# Fitting a small binder to a RelE/ParE family toxin

How does a small helical protein grip a surface where tyrosine rings and leucines sit among charged side chains? Oily groups favor burial, while polar groups that give up water need new partners. That is the problem posed by our target, a type II toxin-antitoxin system RelE/ParE family toxin from Cytophagales.

Target sequence: MEKEETREYQVEFTPLSRYYFYEVLEYLYGLYPIGRAEQLADELEGMAQGLNYLPHRGKKEKWLSGREREYRFLLFNRTKRADIKIIYYIQENEGKVYVTDFFPTEMDIDKITGRSS

Starting binder: DEEDFKEMSRDEFVDEAKEAIFDLLDKIEKGGGNPEDARKLIRDVPEKVFRVVKKAVKVFGDDEDFNEDIDDVFELLIKVQREAYQEEFEKKKQ

Predicted complex (target, then binder):
Amino acid sequence: MEKEETREYQVEFTPLSRYYFYEVLEYLYGLYPIGRAEQLADELEGMAQGLNYLPHRGKKEKWLSGREREYRFLLFNRTKRADIKIIYYIQENEGKVYVTDFFPTEMDIDKITGRSS
Amino acid sequence: DEEDFKEMSRDEFVDEAKEAIFDLLDKIEKGGGNPEDARKLIRDVPEKVFRVVKKAVKVFGDDEDFNEDIDDVFELLIKVQREAYQEEFEKKKQ
Repeated sequence: MEKEETREYQVEFTPLSRYYFYEVLEYLYGLYPIGRAEQLADELEGMAQGLNYLPHRGKKEKWLSGREREYRFLLFNRTKRADIKIIYYIQENEGKVYVTDFFPTEMDIDKITGRSS
Repeated sequence: DEEDFKEMSRDEFVDEAKEAIFDLLDKIEKGGGNPEDARKLIRDVPEKVFRVVKKAVKVFGDDEDFNEDIDDVFELLIKVQREAYQEEFEKKKQ
């Protein structure tokens, strides 16, 4: 136990991230049978909930750099088409992680800046 | 036509969103199971809810009760979505 001590964070989804997750479900239902799409959706949500542990491991999102909040992402790469970025920021003084977007990487990058604030 | 007409209380927003969802469910049940029509309804209704949510976030975005109400709305939307696709899948098995 000589590594840096870790804390448990509370993961919260912003209202718009819930809508973006819904859109990802539409995308998965278009690619997969319902059972497989639901399995992938559960894995995606599970990866987002896993940000309760070591959330600084996500890469900084360069397309959202220069904002007051430091946005980071994890990459969900379990689909056969586009990967999905789980975009979030960490609020250290609250002990919380706010998930703000589920962004398919094949989407036009210009849309990433208007979805997270 | 101005922002005063478009401003909604938190409770009014939740009620309107839930009514849109229940109307979708009613249309799916009464529509006779055409999968293409069901998919259109699922896509069109959530987009309308999204537009209302985007406006409401500017007013209520820091309100924890609002965020919880939004979670409830999207849980209902996701449930409706799963039911519609499940109906479609069962029909294709015939």

Every structure and outcome here is a computed prediction, not a laboratory measurement. The starting binder has no reliable placement on the target. Each round makes swaps in the best design so far, and they carry forward only if they improve on it. Swapped residues always belong to the binder.

## Round 1: D65V and F74L

Would D65V and F74L, both in helix 3, disrupt binding?

Result: Yes, predicted binding weakens, and the swaps are dropped.

One removes a charge and the other an aromatic ring. Neither design docks reliably, so contacts cannot explain the decline.

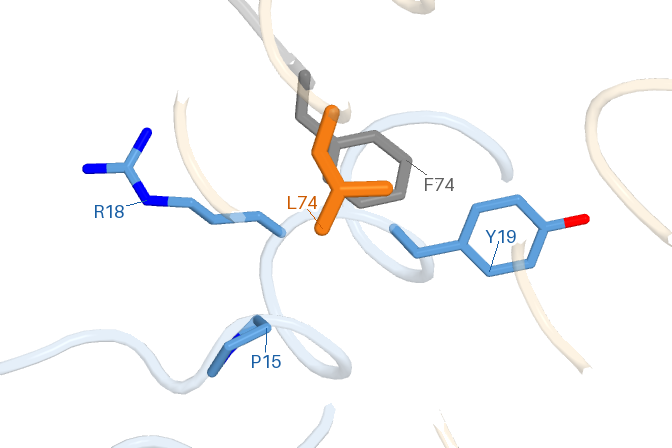
F74L with target Pro15, Arg18 and Tyr19; close-ups show the old side chain in gray, the new in orange and target residues in blue. The close-ups each come from a single predicted structure, whose polar contacts are dashed; the text counts only contacts that most of the models share.

## Round 2: P46L and F66W

What would you expect P46L in helix 2 and F66W in helix 3 to do to binding?

Result: Probably weaken it, according to the prediction.

Leucine suits a helix better than proline, and tryptophan offers a larger ring, yet the binder's placement stays uncertain. We keep the starting design.

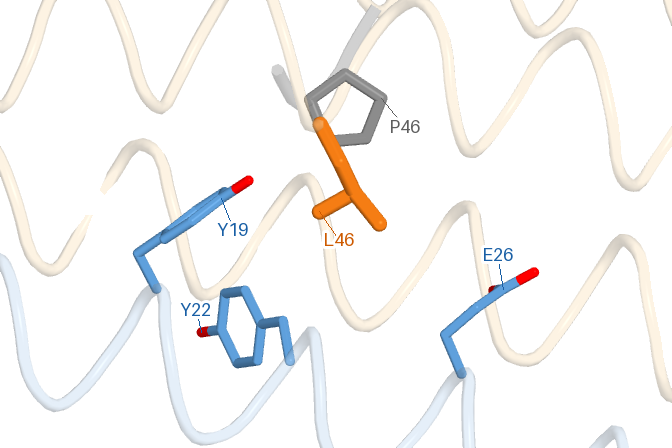
P46L with target Tyr19, Tyr22 and Glu26.

## Round 3: R43K and D44E

Good or bad for binding: R43K and D44E in helix 2?

Result: Neither; predicted binding is about the same.

Both swaps preserve charge, and the binder still finds no definite position. Neither is kept.

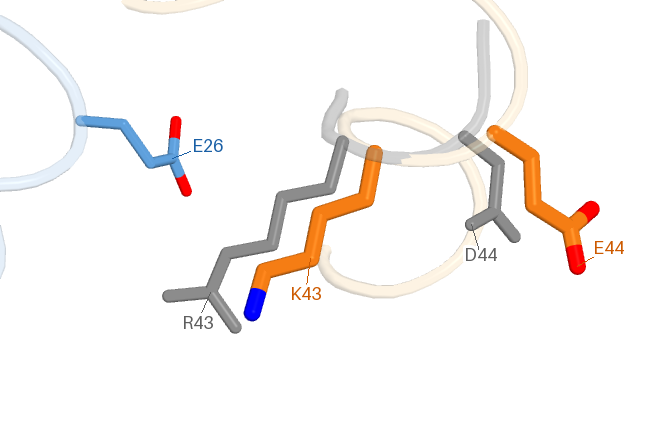
R43K and D44E with target Glu26.

## Round 4: Q81H and Y85E

If Q81H and Y85E were made in helix 3, would binding suffer?

Result: Yes, it is predicted to suffer.

An amide becomes an imidazole ring, and an aromatic side chain becomes an acid. With no dependable pose to inspect, the cause is unknown. The starting design stays.

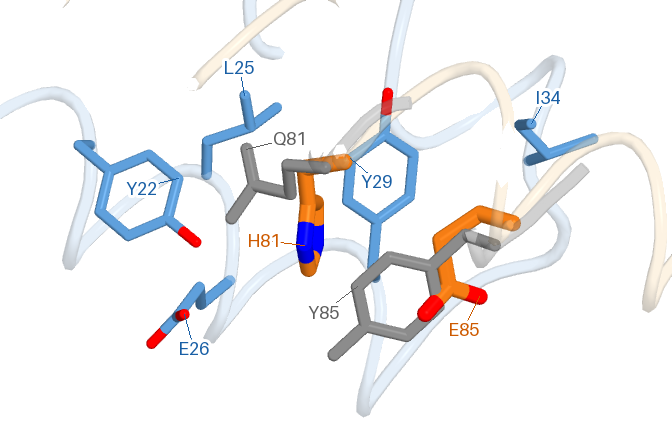
Q81H and Y85E with target Tyr22, Leu25, Glu26, Tyr29 and Ile34.

## Round 5: P46M and V49I

In what direction, if any, would P46M and V49I in helix 2 move binding?

Result: Sharply upward in the prediction, and both swaps carry forward.

The binder now settles into place. Met46 lies against target Tyr19 and Tyr22, while Ile49 makes no consistent target contact. Flexible, sulfur-bearing methionine plausibly fits these rings well, though Ile49 may help from within the binder. Round 2 suggests that removing proline alone guarantees nothing.

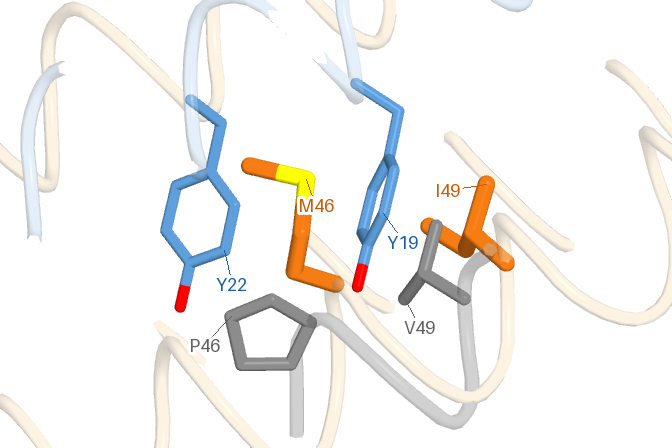
P46M and V49I with target Tyr19 and Tyr22.

## Round 6: F50I and R82M

Would F50I in helix 2 and R82M in helix 3 disrupt binding?

Result: Yes, predicted binding falls steeply, so we discard both.

Before the swaps, Phe50 rests on target Leu16, Tyr19 and Tyr20, and Arg82 touches target Leu25 and forms salt bridges with Glu38 and Asp42. Afterward, the pose is unreliable. Isoleucine has less reach and methionine no charge, so either could be responsible.

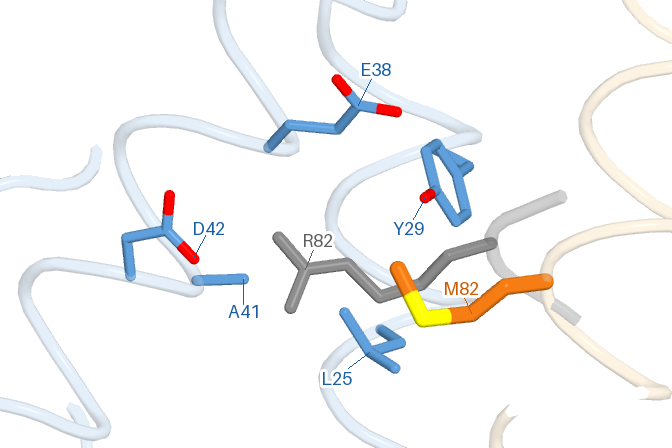
R82M with target Leu25, Tyr29, Glu38, Ala41 and Asp42.

## Round 7: D71E and Q81E

What would you expect from D71E and Q81E in helix 3?

Result: Much weaker predicted binding, so neither stays.

Glu71 retains Asp71's salt bridge to target Arg18 but comes near target Glu12. Gln81 hydrogen-bonds to target Glu26, whereas Glu81 faces it with a like charge and loses contact with target Leu25 and Tyr29. Repulsion at either position is a likely cost.

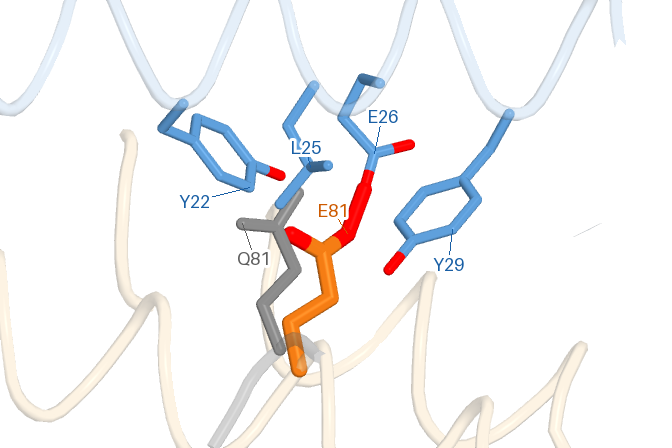
Q81E with target Tyr22, Leu25, Glu26 and Tyr29.

## Round 8: F50E and Q86E

Good or bad for binding: F50E in helix 2 and Q86E in helix 3?

Result: Good, the prediction says, and both join the best design so far.

Glu50 gives up phenylalanine's contact with target Leu16, stays against Tyr19 and hydrogen-bonds to Tyr20. Glu86 rests on target Ile34, which Gln86 only grazes. The binder also shifts: its Met46 gains a backbone hydrogen bond with target Tyr19, and its Arg39 pairs with target Glu26, while a few helix 3 contacts lapse. The gain may reflect this whole rearrangement.

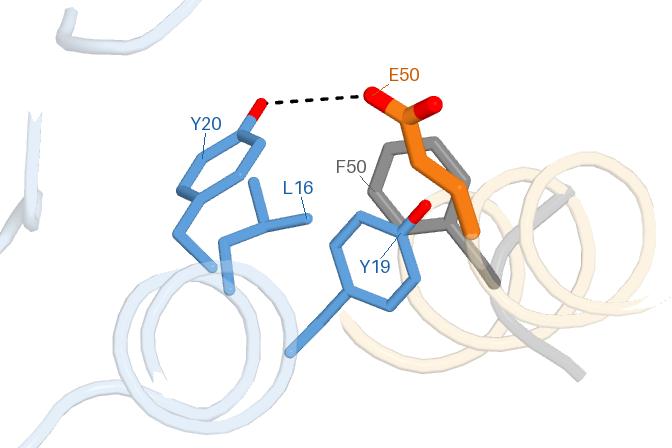
F50E with target Leu16, Tyr19 and Tyr20.

## Round 9: V53I and E75D

If V53I in helix 2 and E75D in helix 3 were made, would binding suffer?

Result: No, it is expected to hold steady, and we leave both behind.

Ile53 covers target Pro15 and Leu16 just as valine does, and neither acid at position 75 engages the target consistently. The binder's Asn67 gains hydrogen bonds to target Arg18 and its Arg39 loses the salt bridge, with no net benefit.

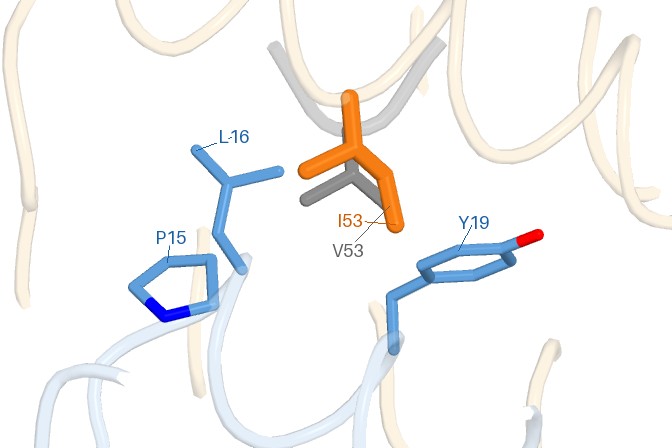
V53I with target Pro15, Leu16 and Tyr19.

## Round 10: E47D and F74L

Which way, if any, would E47D in helix 2 and F74L in helix 3 move binding?

Result: Far downward in the prediction, so both are dropped.

Phe74 spans target Arg18, Tyr19 and Tyr22, but the smaller Leu74 misses Tyr22. Glu47 only brushes target Tyr19, while Asp47 sits near the like-charged target Glu23. Hydrogen bonds from the binder's Asn67 and Gln81 also disappear. Lost ring contact and repulsion may both contribute.

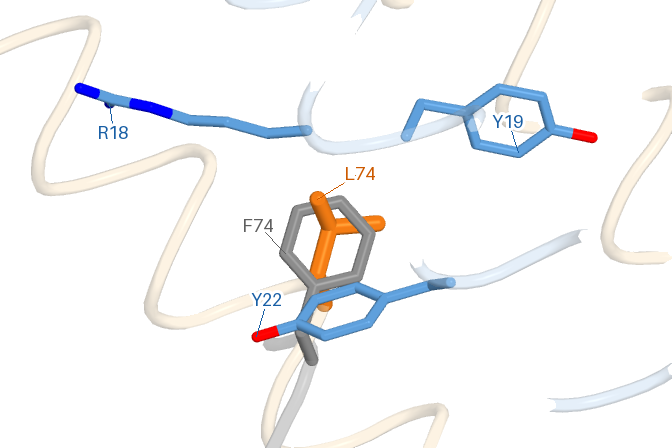
F74L with target Arg18, Tyr19 and Tyr22.

## Round 11: Q81R and R82E

Would Q81R and R82E in helix 3 disrupt binding?

Result: Yes, severely in the prediction, and neither is kept.

Gln81 hydrogen-bonds to target Glu26 and leans on Tyr29, while Arg82 touches target Ile34 and pairs with Glu38. The variant has no trustworthy pose. Reversing the charge beside Glu38 could cause repulsion, and arginine may fit poorly at position 81.

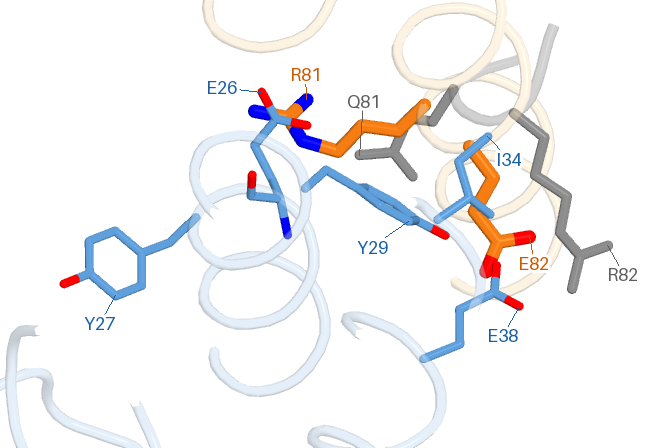
Q81R and R82E, laid onto the earlier design's pose, with target Glu26, Tyr27, Tyr29, Ile34 and Glu38.

## Round 12: F74L and Q81M

What would you expect F74L and Q81M in helix 3 to do?

Result: Probably weaken binding, as modelled, so we keep neither.

This time Leu74 reaches the same target residues as phenylalanine. Met81 touches target Glu26 and Tyr29 but cannot supply glutamine's hydrogen bond, and the binder's Asn67 loses its bond to the backbone of target Phe13. Those bonds may matter, as may the missing ring.

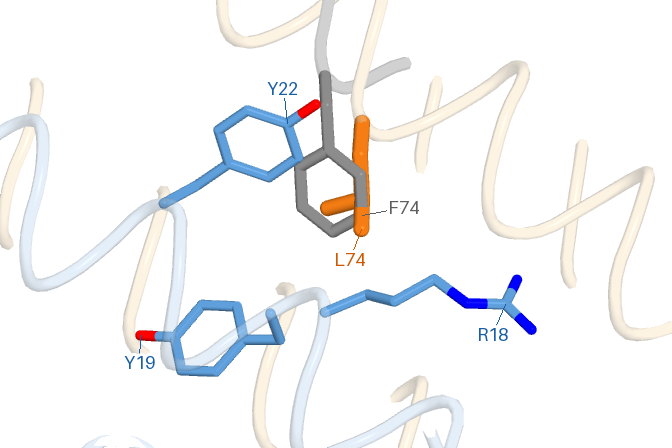
F74L with target Arg18, Tyr19 and Tyr22.

## Round 13: E50N and N67T

Good or bad for binding: E50N in helix 2 and N67T in helix 3?

Result: Very bad in the prediction, and both are discarded.

Glu50 reaches target Tyr19 and Tyr20, while Asn67 bonds to the backbone of target Phe13 and touches Pro15 and Arg18. After the swaps, the binder no longer docks convincingly. Both replacements are shorter and may fail to reach those partners.

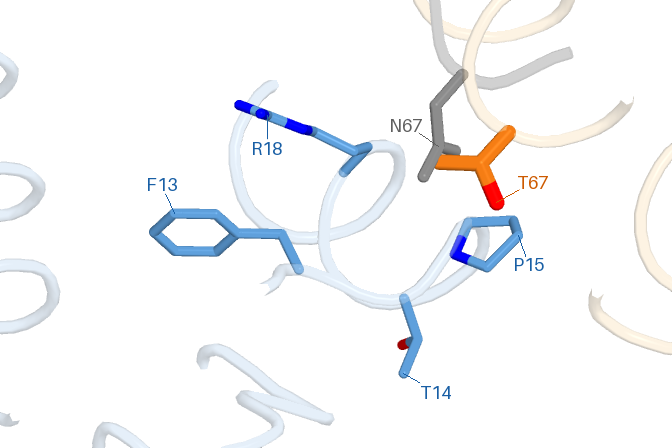
N67T with target Phe13, Thr14, Pro15 and Arg18.

## Round 14: R39K and E86A

With R39K in helix 2 and E86A in helix 3, would binding suffer?

Result: Yes, it is predicted to suffer greatly, so neither stays.

Lys39 fails to maintain arginine's salt bridge to target Glu26, and little Ala86 scarcely reaches target Ile34, where Glu86 rests. Round 9 loses the same bridge harmlessly, hinting that covering Ile34 matters more.

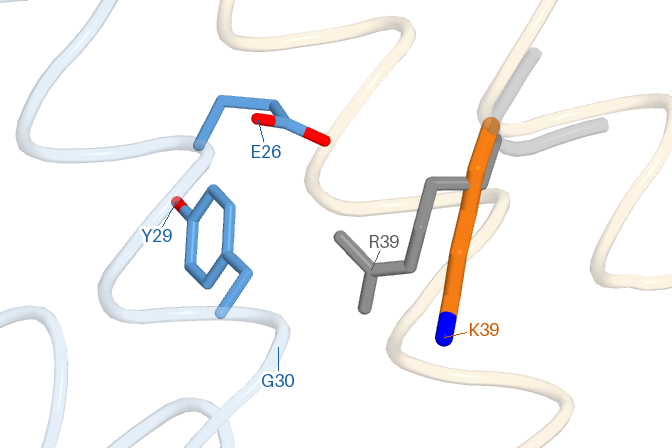
R39K with target Glu26, Tyr29 and Gly30.

## Round 15: I78H and F89E

In what direction, if any, would I78H and F89E in helix 3 move binding?

Result: Upward in the prediction, and both enter the best design so far.

His78 keeps isoleucine's contacts with target Tyr22 and Leu25 and adds a hydrogen bond to Glu38. Phe89 lies on target Pro33, whereas Glu89 lies on Ile34 and bonds to its backbone. The binder's Asn67 gains hydrogen bonds to target Arg18, although its Arg39 and Arg82 lose their salt bridges. Combining packing with hydrogen bonding plausibly suits this mixed surface.

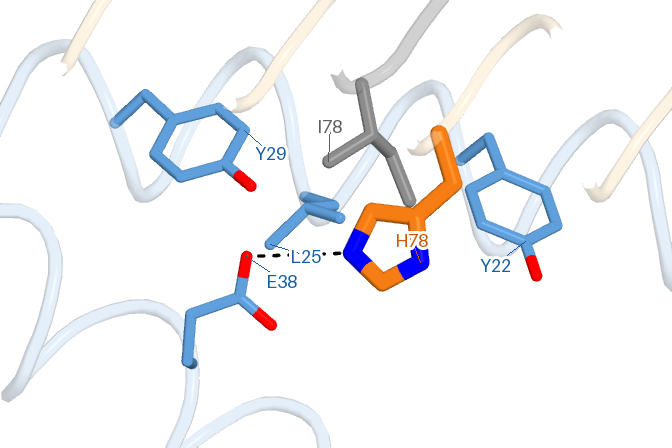
I78H with target Tyr22, Leu25, Tyr29 and Glu38.

## Round 16: E47D and V53I

Would E47D and V53I in helix 2 disrupt binding?

Result: No, predicted binding looks undisturbed, but without a gain neither is kept.

Either acid at position 47 merely skims target Tyr19, and Ile53 matches valine on target Pro15 and Leu16. The binder's Met46 loses its backbone hydrogen bond at no evident cost. This tolerance casts suspicion on F74L in round 10, though the parent design differs.

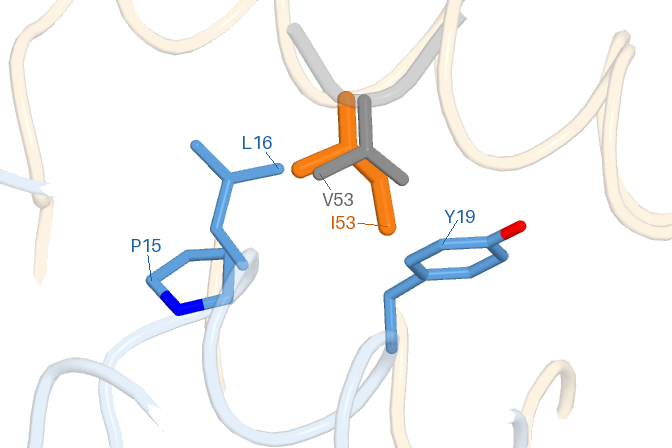
V53I with target Pro15, Leu16 and Tyr19.

## Round 17: R43K and D65V

What would you expect from R43K in helix 2 and D65V in helix 3?

Result: Weaker predicted binding, so both are dropped.

Arginine and lysine at position 43 both just graze target Glu26, and position 65 has no lasting target contact either way. The contacts do not explain this decline.

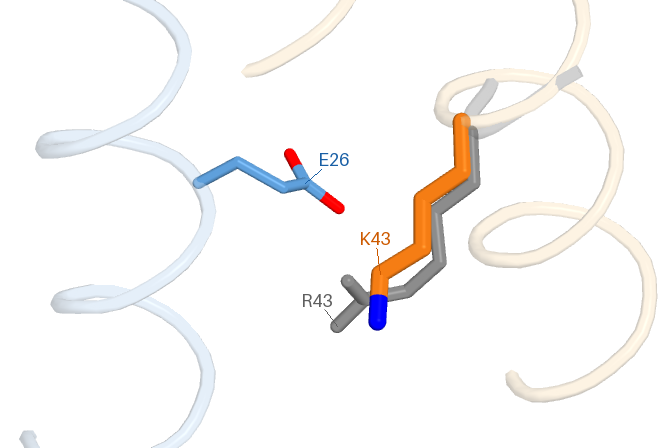
R43K with target Glu26.

## Round 18: N67M and H78K

Good or bad for binding: N67M and H78K in helix 3?

Result: Very bad, as predicted here, and neither carries forward.

Met67 lies against target Thr14, Pro15 and Arg18 but loses asparagine's hydrogen bonds to Phe13 and Arg18. Lys78 still touches target Tyr22 and Leu25 but loses histidine's bond to Glu38. The binder's Arg82 regains its salt bridge, while its Asp62 and Leu77 lose contact. Packing apparently cannot replace these precisely placed hydrogen bonds.

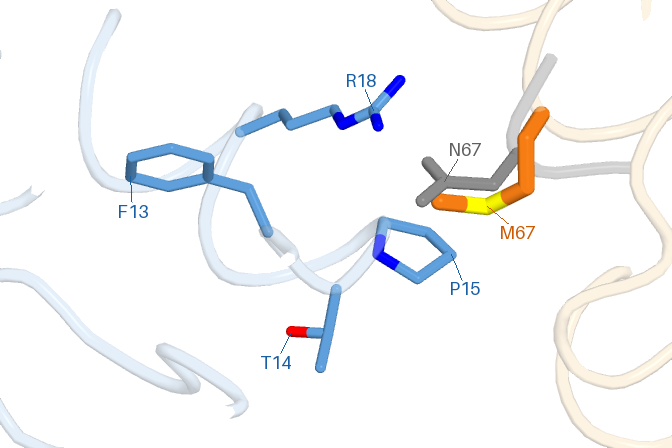
N67M with target Phe13, Thr14, Pro15 and Arg18.

## What this target wants

The best design overall comes from round 15 and carries P46M, V49I, F50E, I78H, Q86E and F89E. It has a confidently modelled interface and far better predicted binding than the start.

Final binder: DEEDFKEMSRDEFVDEAKEAIFDLLDKIEKGGGNPEDARKLIRDVMEKIERVVKKAVKVFGDDEDFNEDIDDVFELLHKVQREAYEEEEEKKKQ

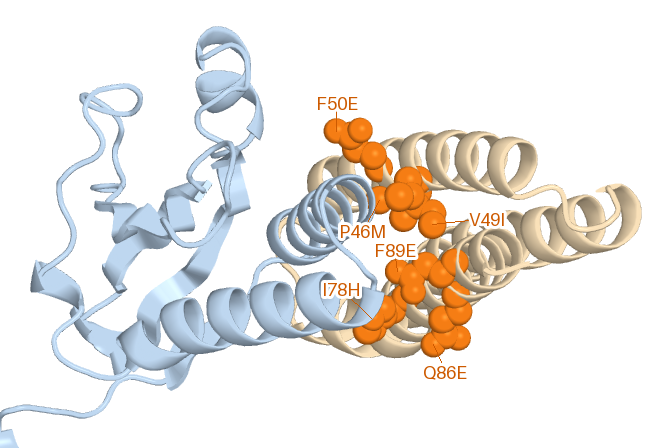
The whole final complex, with the target in pale blue, the binder in pale orange and side chains that differ from the start as orange spheres.

Because swaps come in pairs, individual preferences remain inferences. The predictions favor a nonpolar center, with the binder's flexible Met46 and aromatic Phe74 against target Tyr19 and Tyr22. Glu50 also leans on target Tyr19, despite nearby Glu23, and either valine or isoleucine at position 53 covers target Pro15 and Leu16.

Around that center, they favor side chains that both pack and hydrogen-bond: Asn67 at target Phe13 and Arg18, His78 at target Glu38, and Gln81 and Tyr85 at target Glu26 and Tyr29. The binder's Asp71 pairs with target Arg18, while its long Glu86 and Glu89 cover target Ile34.

The predictions argue against bringing more acids close to the target's glutamates, shrinking side chains at positions 74 and 86, or replacing the hydrogen-bonding groups at positions 67, 78 and 81 with ones that lose those bonds.